Binding an IS21-like transposase from Corynebacterium

A protein surface that mixes charged, polar and nonpolar groups asks several things of a partner at once. Amides shielded from water need new hydrogen bonds, arginines invite opposite charges, and nonpolar patches call for a matching shape. Such a site lies across the strands, loops and helix of this target, a Corynebacterium protein containing an IS21-like transposase C-terminal domain. All structures and outcomes described here are computed predictions, untested by experiment.

Target sequence: MFGVRPAVRLPRNYYVTVDTNQYSVDPTFIDRLVTVRSTLDEIAVTGPHGEPAAVHPRHWGQHKVITDPAHTQTARAMRRDLATASERFQPDTAVDIADLSIYDHIA

Starting binder, an 82-residue minibinder: PQMEFYRLIRQLRELYRRVSEALENGEDAEALYDRFSRTLIRLNRAMQEPGFVWTLRVEELRDEAIEMNMDLSARVEAARAQ

Here is the predicted structure of the unmutated complex.
């Protein structure tokens, strides 16, 4: 796929899809419109005012998730700030850890 | 959708072990790595479903999955170059 796609709102997991592959985007753009441009060599993502939001080498494999470590570092920093500011906010109610122990087969 | 997310995390952890083992043993890990990648795509889609709840624990598990993928991607690429 080549060219420019219509702008999309960046989801909270901060990935955009080109063909069957997913590419990370700077998480400071979460919930903002981003524009994805693709060429033979590059996936470039820009924010609503043309700000650079991501640049990746284009991958021609299928079903790959390509991550820039800077984006993960930014996401961790944002989460740390949120946790500090809102410590009394909604506790984690997930049944995440207890569910790992016993019933791991598909019926 | 929360249960699907946790099920996929467990699958990713298991596949991470299997791909790592194959790579350490000098075995062909391509099929297992492909299954890991496809499972991670499904994880990312699950997080975009209506009604998915974002918690600190979800964020931590998502980060773990991403780190596993960055590790495996580098190791598989290195094996291909050999």

The binder's second helix lies against the target's Asn13, Gln22, His63 and Val65, while its third helix presents acidic side chains to the target's Arg12, Arg76 and Arg79. Each step makes substitutions in the running best, initially this starting design, and is compared with it.

According to the prediction, Tyr33Glu with Arg38Asn makes the binder far worse at holding the target. Both positions lie in the second helix. Arg38 rests against the target's His63 and hydrogen-bonds to it, whereas the shorter asparagine keeps only the touch. Position 33 also gives up a faint contact with the target's Lys64. The missing hydrogen bond is a plausible cause, though the two effects cannot be separated.

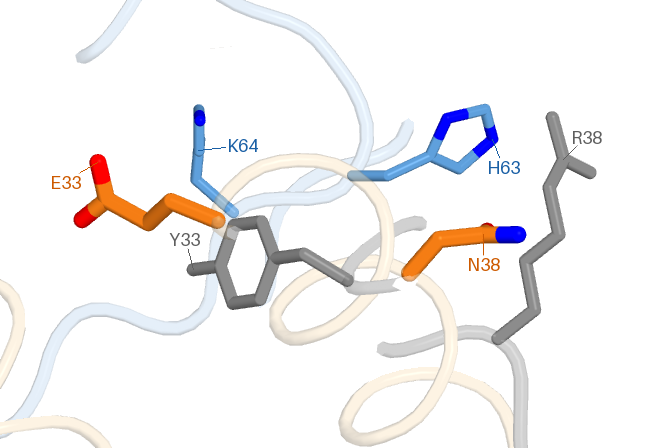
Arg38Asn and Tyr33Glu near the target's His63 and Lys64, with old side chains in gray, new ones in orange and target residues in blue. The close-ups each come from a single predicted structure, whose polar contacts are dashed; the text follows the consensus of the predictions, so the two can differ.

Consider Arg10Leu with Leu40Ala, a pair predicted to hurt binding. Leu10, in the first helix, gains contact with the target's Ile97 and Leu100. In the second helix, however, the small Ala40 scarcely reaches the target's Val65, which leucine covered, and the binder's Asn69 loses its hydrogen bond to that valine's backbone. The new nonpolar contact apparently cannot make up for this loosening.

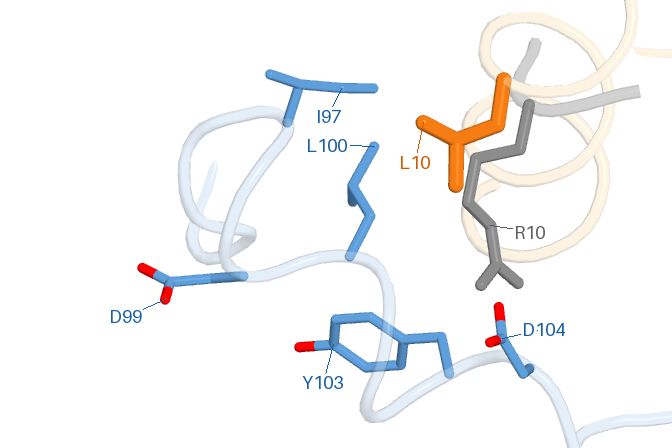
Arg10Leu with the target's Ile97, Leu100 and Tyr103.

For Leu56Tyr with Asp63Asn, both in the third helix, the computed verdict is strongly unfavorable. Asparagine has nearly the shape of aspartate but no charge, and the salt bridge to the target's Arg79 disappears. Tyr56 reaches the target's Glu87, and the binder shifts, letting its Arg62 hydrogen-bond to the target's Asn13 and Tyr14. Those gains seem a poor exchange for the ion pair.

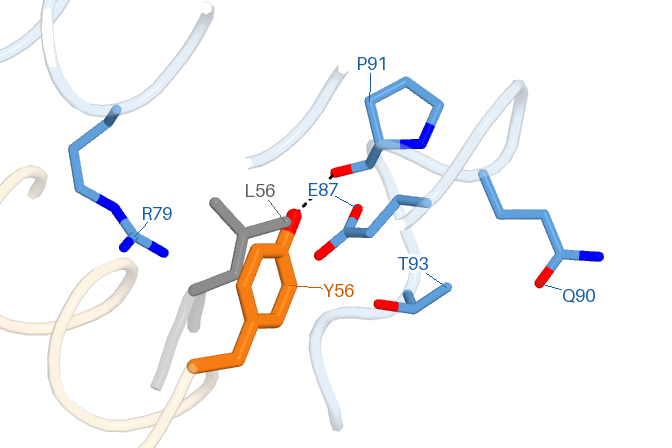
Leu56Tyr with the target's Arg79 and Glu87.

The model has Arg10Lys with Glu59Arg making the binder much worse at holding the target. Neither residue at position 10 makes a lasting contact. Glu59, in the third helix, forms a salt bridge with the target's Arg12, and arginine turns that attraction into repulsion. The binder moves and its Ile66 leaves the target's Tyr15, so the charge reversal is the likely culprit.

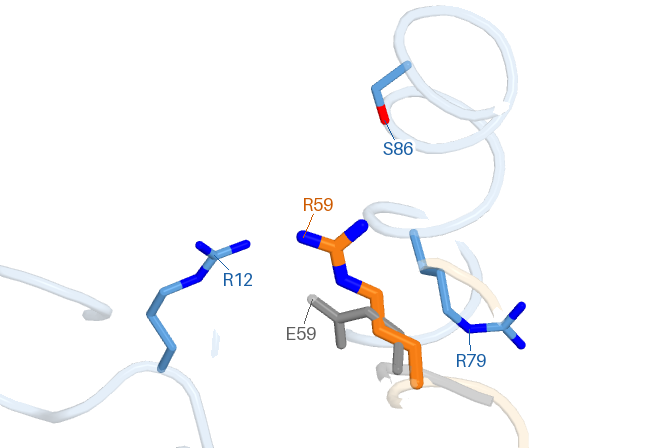
Glu59Arg with the target's Arg12 and Arg79.

Next comes Asn44Ile with Met70Gln, which is expected to weaken binding. Ile44, in the second helix, keeps a backbone hydrogen bond to the target's Asn13 and lies against Tyr15, Gln22 and Val65, but cannot supply asparagine's hydrogen bond to Gln22. In the third helix, Gln70 trades methionine's contacts with the target's Thr67 and Pro69 for a hydrogen bond to Thr72. Either exchange could be costly, even though the binder's Glu60 gains a salt bridge to the target's Arg79.

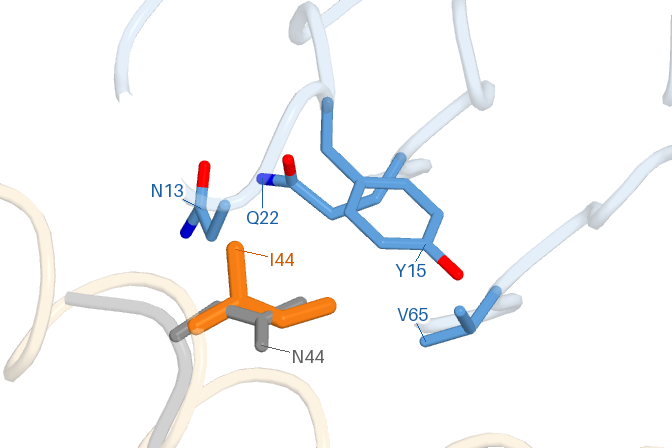
Asn44Ile with the target's Asn13, Tyr15, Gln22 and Val65.

The predicted effect of Arg57Glu with Arg62Leu is roughly neutral. Of these third-helix positions, 57 stays clear of the target. Leu62 removes a positive charge near the target's Arg79 and leans on its Asn13, to which the binder's Asn44 gains a hydrogen bond. These changes look helpful, and the contacts do not explain the lack of benefit. The running best is unchanged.

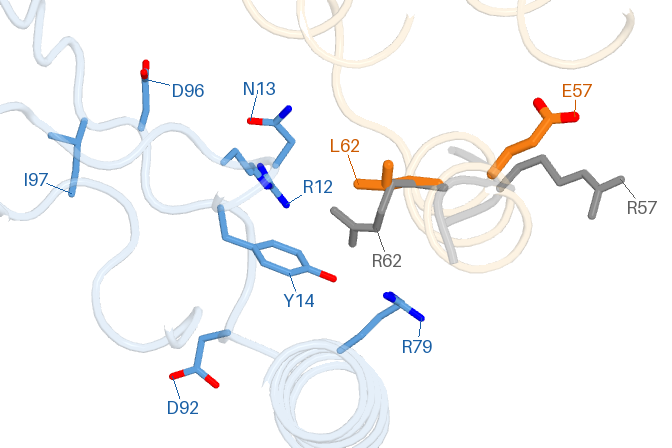
Arg62Leu and Arg57Glu with target residues including Asn13, Arg79 and Asp96.

By the prediction, Arg10Pro with Arg38Tyr leaves the binder worse at holding the target. Tyr38, like asparagine earlier, touches the target's His63 without hydrogen-bonding to it, which again suggests that the bond matters. Pro10 meets the target's Tyr103, but proline lacks the backbone NH that a helix needs and may carry its own penalty.

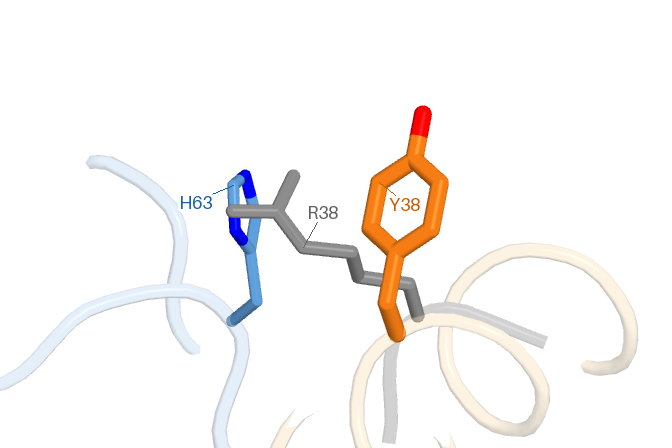
Arg38Tyr beside the target's His63.

Take Trp54Val with Arg57Lys, which hurts binding in the model. Trp54, in the loop before the third helix, spreads its broad ring against the target's Arg12 and Asn13, while valine only grazes Arg12. Position 57 remains out of contact, so the lost surface is the likelier explanation, despite a new hydrogen bond from the binder's Arg62 to the target's Asn13 backbone.

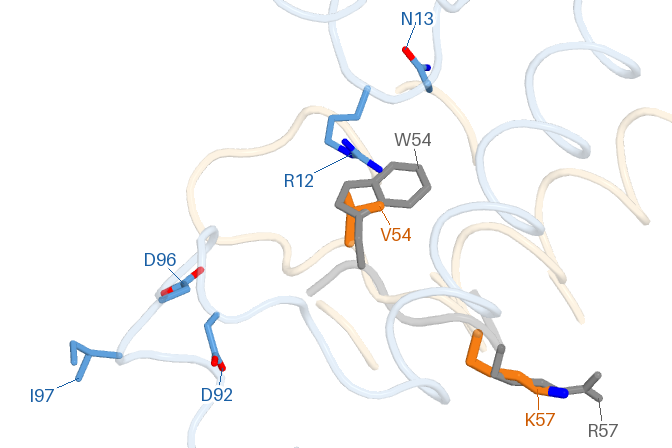
Trp54Val and Arg57Lys with target residues including Arg12, Asn13 and Asp96.

Arg7Ala with Asp63Ser is predicted to be very unfavorable. Position 7, in the first helix, has no persistent contact before or after. Ser63 hydrogen-bonds to the target's Arg79 in place of the salt bridge, the binder shifts, and its Ile66 parts from the target's Tyr15. Both neutral replacements of Asp63 accompany large losses, which suggests that polarity cannot stand in for charge here.

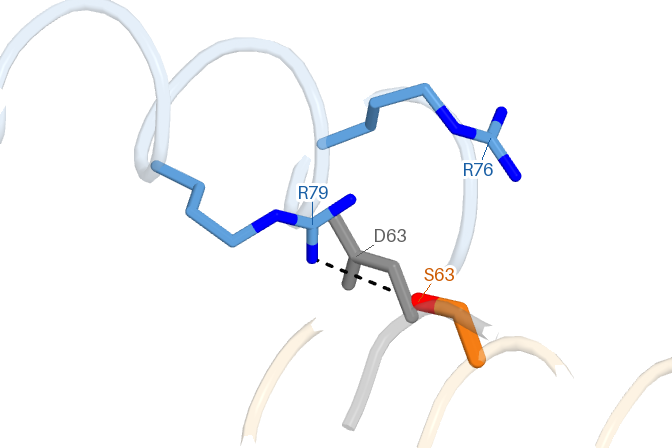
Asp63Ser with the target's Arg76 and Arg79.

According to the model, Arg10Ser with Ile41Tyr makes the binder no better or worse at holding the target. Ser10 stays off the interface. In the second helix, Tyr41 keeps isoleucine's contacts with the target's Gln22 and His63, leaves Val65, reaches Thr20 and Asn21, and hydrogen-bonds through its backbone to Gln22. Gains and losses appear to balance, and the pair is not kept.

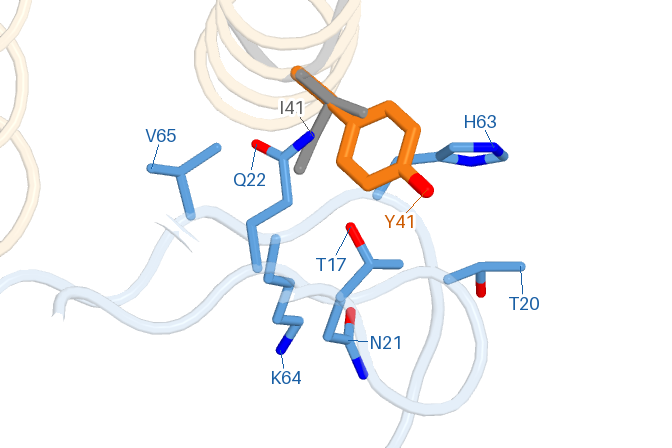
Ile41Tyr with the target's Thr20, Asn21, Gln22, His63 and Val65, the old binder being laid onto the new pose.

Turn to Arg62Tyr with Met70His, which is computed to hurt binding badly. Tyr62, like leucine before it, relieves the repulsion and touches the target's Asn13, although the binder's Met47 now loses contact with that residue. His70 abandons the target's Thr67 and Pro69. Since Leu62 was tolerated, suspicion falls on the loss of methionine, but the bulkier tyrosine may share responsibility.

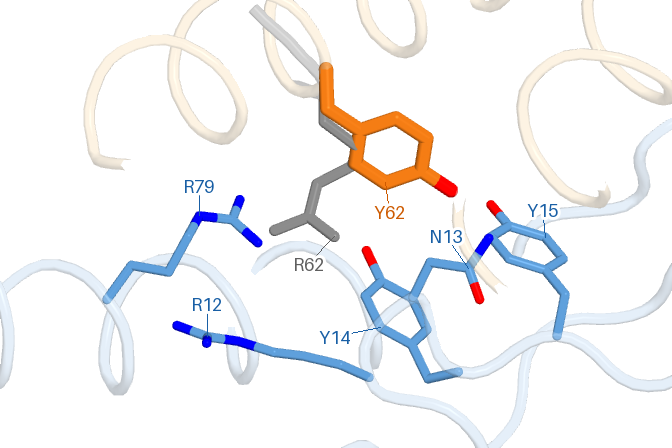
Arg62Tyr with the target's Asn13, Tyr15 and Arg79.

For Thr55Arg with Leu56Asp, the predicted effect is favorable, and this design becomes the running best. The positions lie where the loop enters the third helix. Neither new side chain holds a contact with the target, and Leu56 only brushed its Arg79, so the contacts do not explain the gain. Aspartate often stabilizes the start of a helix and might suit the positive surface nearby, but both ideas are conjecture.

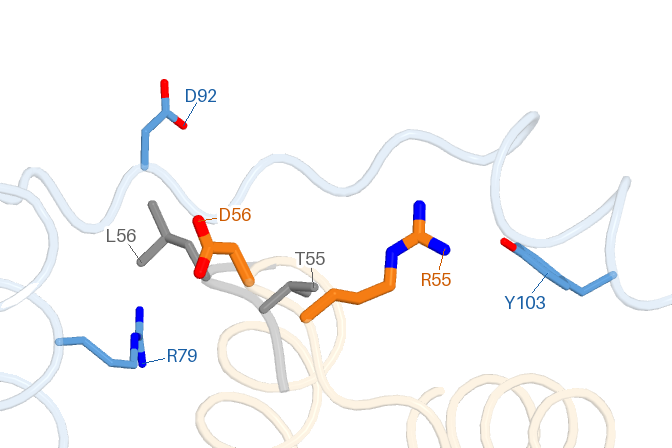
Leu56Asp and Thr55Arg with the target's Arg79, Asp92 and Tyr103.

In the prediction, Arg7Lys with Leu61Val leaves the binder's hold on the target about the same. Lys7 preserves the charge and makes no contact, while Val61, in the third helix, picks up the target's Leu100. This peripheral touch seems to add little, and the pair is set aside.

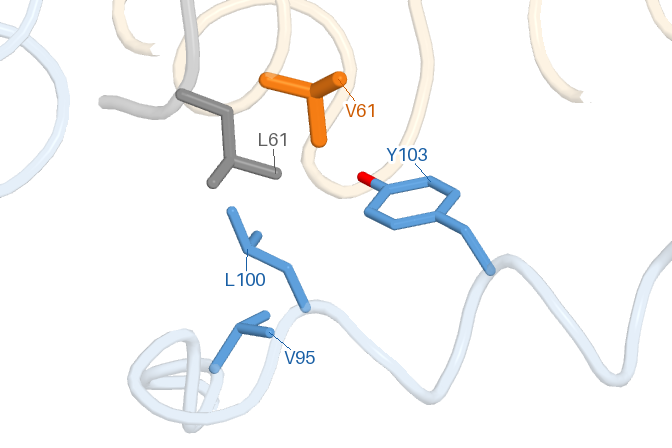
Leu61Val with the target's Val95, Leu100 and Tyr103.

Now consider Arg13Leu with Ser37Asp, which is expected to weaken binding greatly. Ser37, in the second helix, hydrogen-bonds to the backbone of the target's His63. Asp37 instead bonds to the backbone of Val65 and, along with the binder's Asp34, forms a salt bridge with the target's Lys64. The contacts alone do not explain so large a loss. Partly burying a carboxylate may be costly, or Leu13, in the first helix and away from the target, may disturb the binder itself.

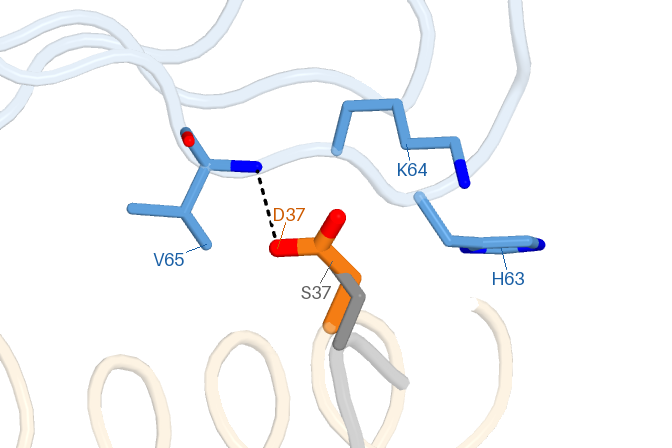
Ser37Asp with the target's His63, Lys64 and Val65.

The computed verdict on Arg7Ala with Arg10Leu is about neutral, and neither is carried forward. Ala7 makes no contact, and Leu10 touches the target's Leu100, as Arg10 does in the running best. Each appeared earlier in an unfavorable pair. Their tolerance here points to their former partners, Asp63Ser and Leu40Ala, as the causes, although the background design has since changed.

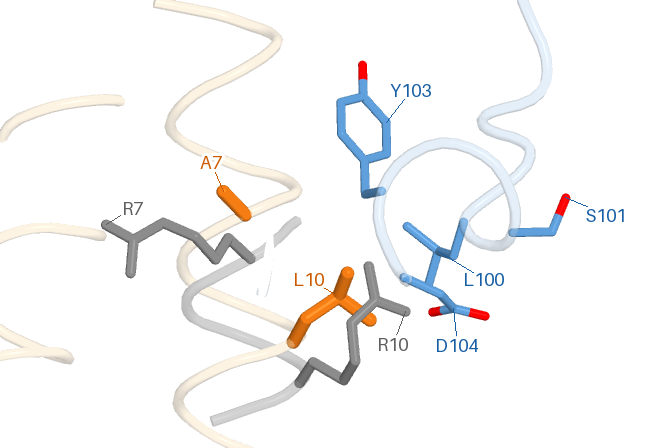
Arg10Leu and Arg7Ala with the target's Leu100, Ser101, Tyr103 and Asp104.

According to the prediction, Glu60Asp with Arg62His makes the binder better at holding the target, and both join the running best. Asp60, in the third helix, only skims the target's Arg79, as glutamate did. His62, probably mostly uncharged, removes the repulsion with Arg79 and rests against the target's Asn13 and Tyr15. The binder's Ile41 backbone, Asn44 and Gln48 gain hydrogen bonds to the target's Gln22, Asn13 and Tyr15 backbone, respectively. Leucine and tyrosine also removed the charge but did not reach Tyr15, so histidine's fit may be what counts, though Asp60 could contribute.

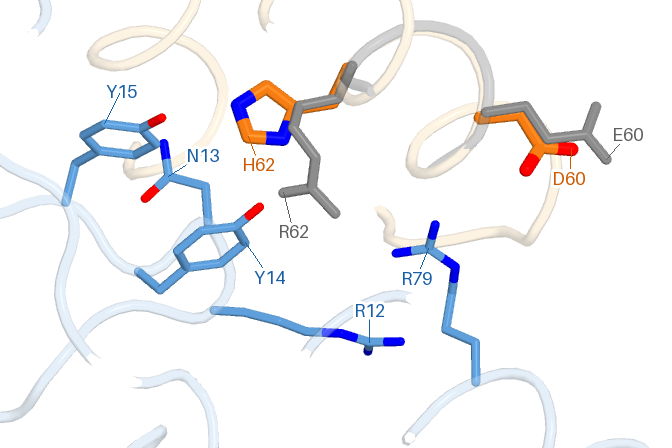
Arg62His and Glu60Asp with the target's Asn13, Tyr15 and Arg79.

Take Asn44Tyr with Gln48Met, a second-helix pair predicted to hurt binding severely. Tyr44 lies against the target's Tyr15, Gln22 and Val65 but loses asparagine's hydrogen bonds to Asn13 and Gln22. Met48 still touches the target's Pro11 and Asn13 but cannot reproduce glutamine's bonds to Asn13 and the Tyr15 backbone. The binder shifts, its Ile41 losing a backbone bond and its Met47 a contact. As with Ile44, added bulk appears to be no substitute for a well-placed amide.

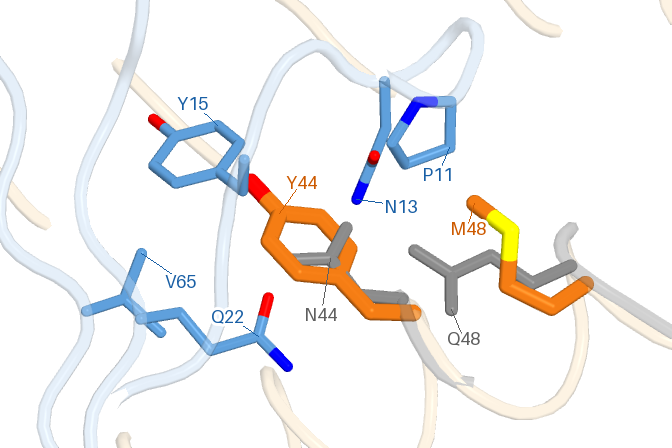
Asn44Tyr and Gln48Met with the target's Pro11, Asn13, Tyr15, Gln22 and Val65, the old binder being laid onto the new pose.

The best design overall carries Thr55Arg, Leu56Asp, Glu60Asp and Arg62His. It is predicted to bind better than the starting design, and its interface is modelled with confidence.

Final sequence: PQMEFYRLIRQLRELYRRVSEALENGEDAEALYDRFSRTLIRLNRAMQEPGFVWRDRVEDLHDEAIEMNMDLSARVEAARAQ

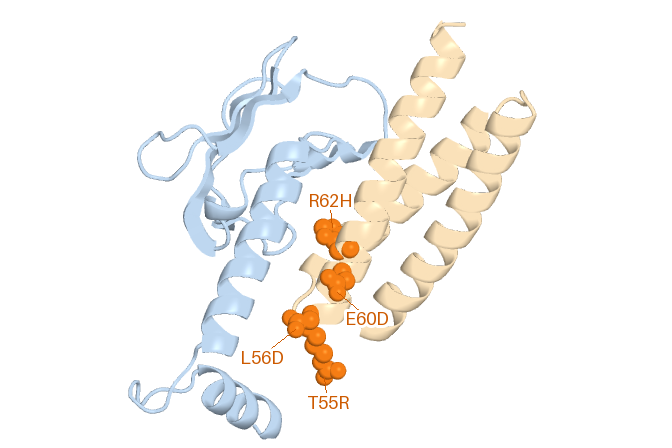
The whole final complex, with the target in pale blue, the binder in pale orange and side chains that differ from the start as orange spheres.

Because the substitutions came in pairs, preferences at single positions remain inferences. The predictions favor acids at binder positions 59 and 63, facing the target's Arg12, Arg76 and Arg79, with Glu67 also pairing with Arg76. They favor amides at 44 and 48 for the target's Asn13, Gln22 and Tyr15 backbone, histidine at 62 against Asn13 and Tyr15, and Ser37 and Arg38 as hydrogen-bonding partners for the target's His63. Nonpolar support comes from Leu40 and Ile41 on the target's Val65, Trp54 on Arg12 and Asn13, and Met70 on Thr67. Arg55 and Asp56 are favored together for reasons the contacts leave open.

The predictions argue against neutralizing Asp63, reversing the charge of Glu59, replacing the amides with nonpolar bulk, shrinking Leu40 or Trp54, or making position 70 polar. Extra contacts near the target's Leu100 bring no evident benefit, and new salt bridges to its Lys64 are no guarantee of one.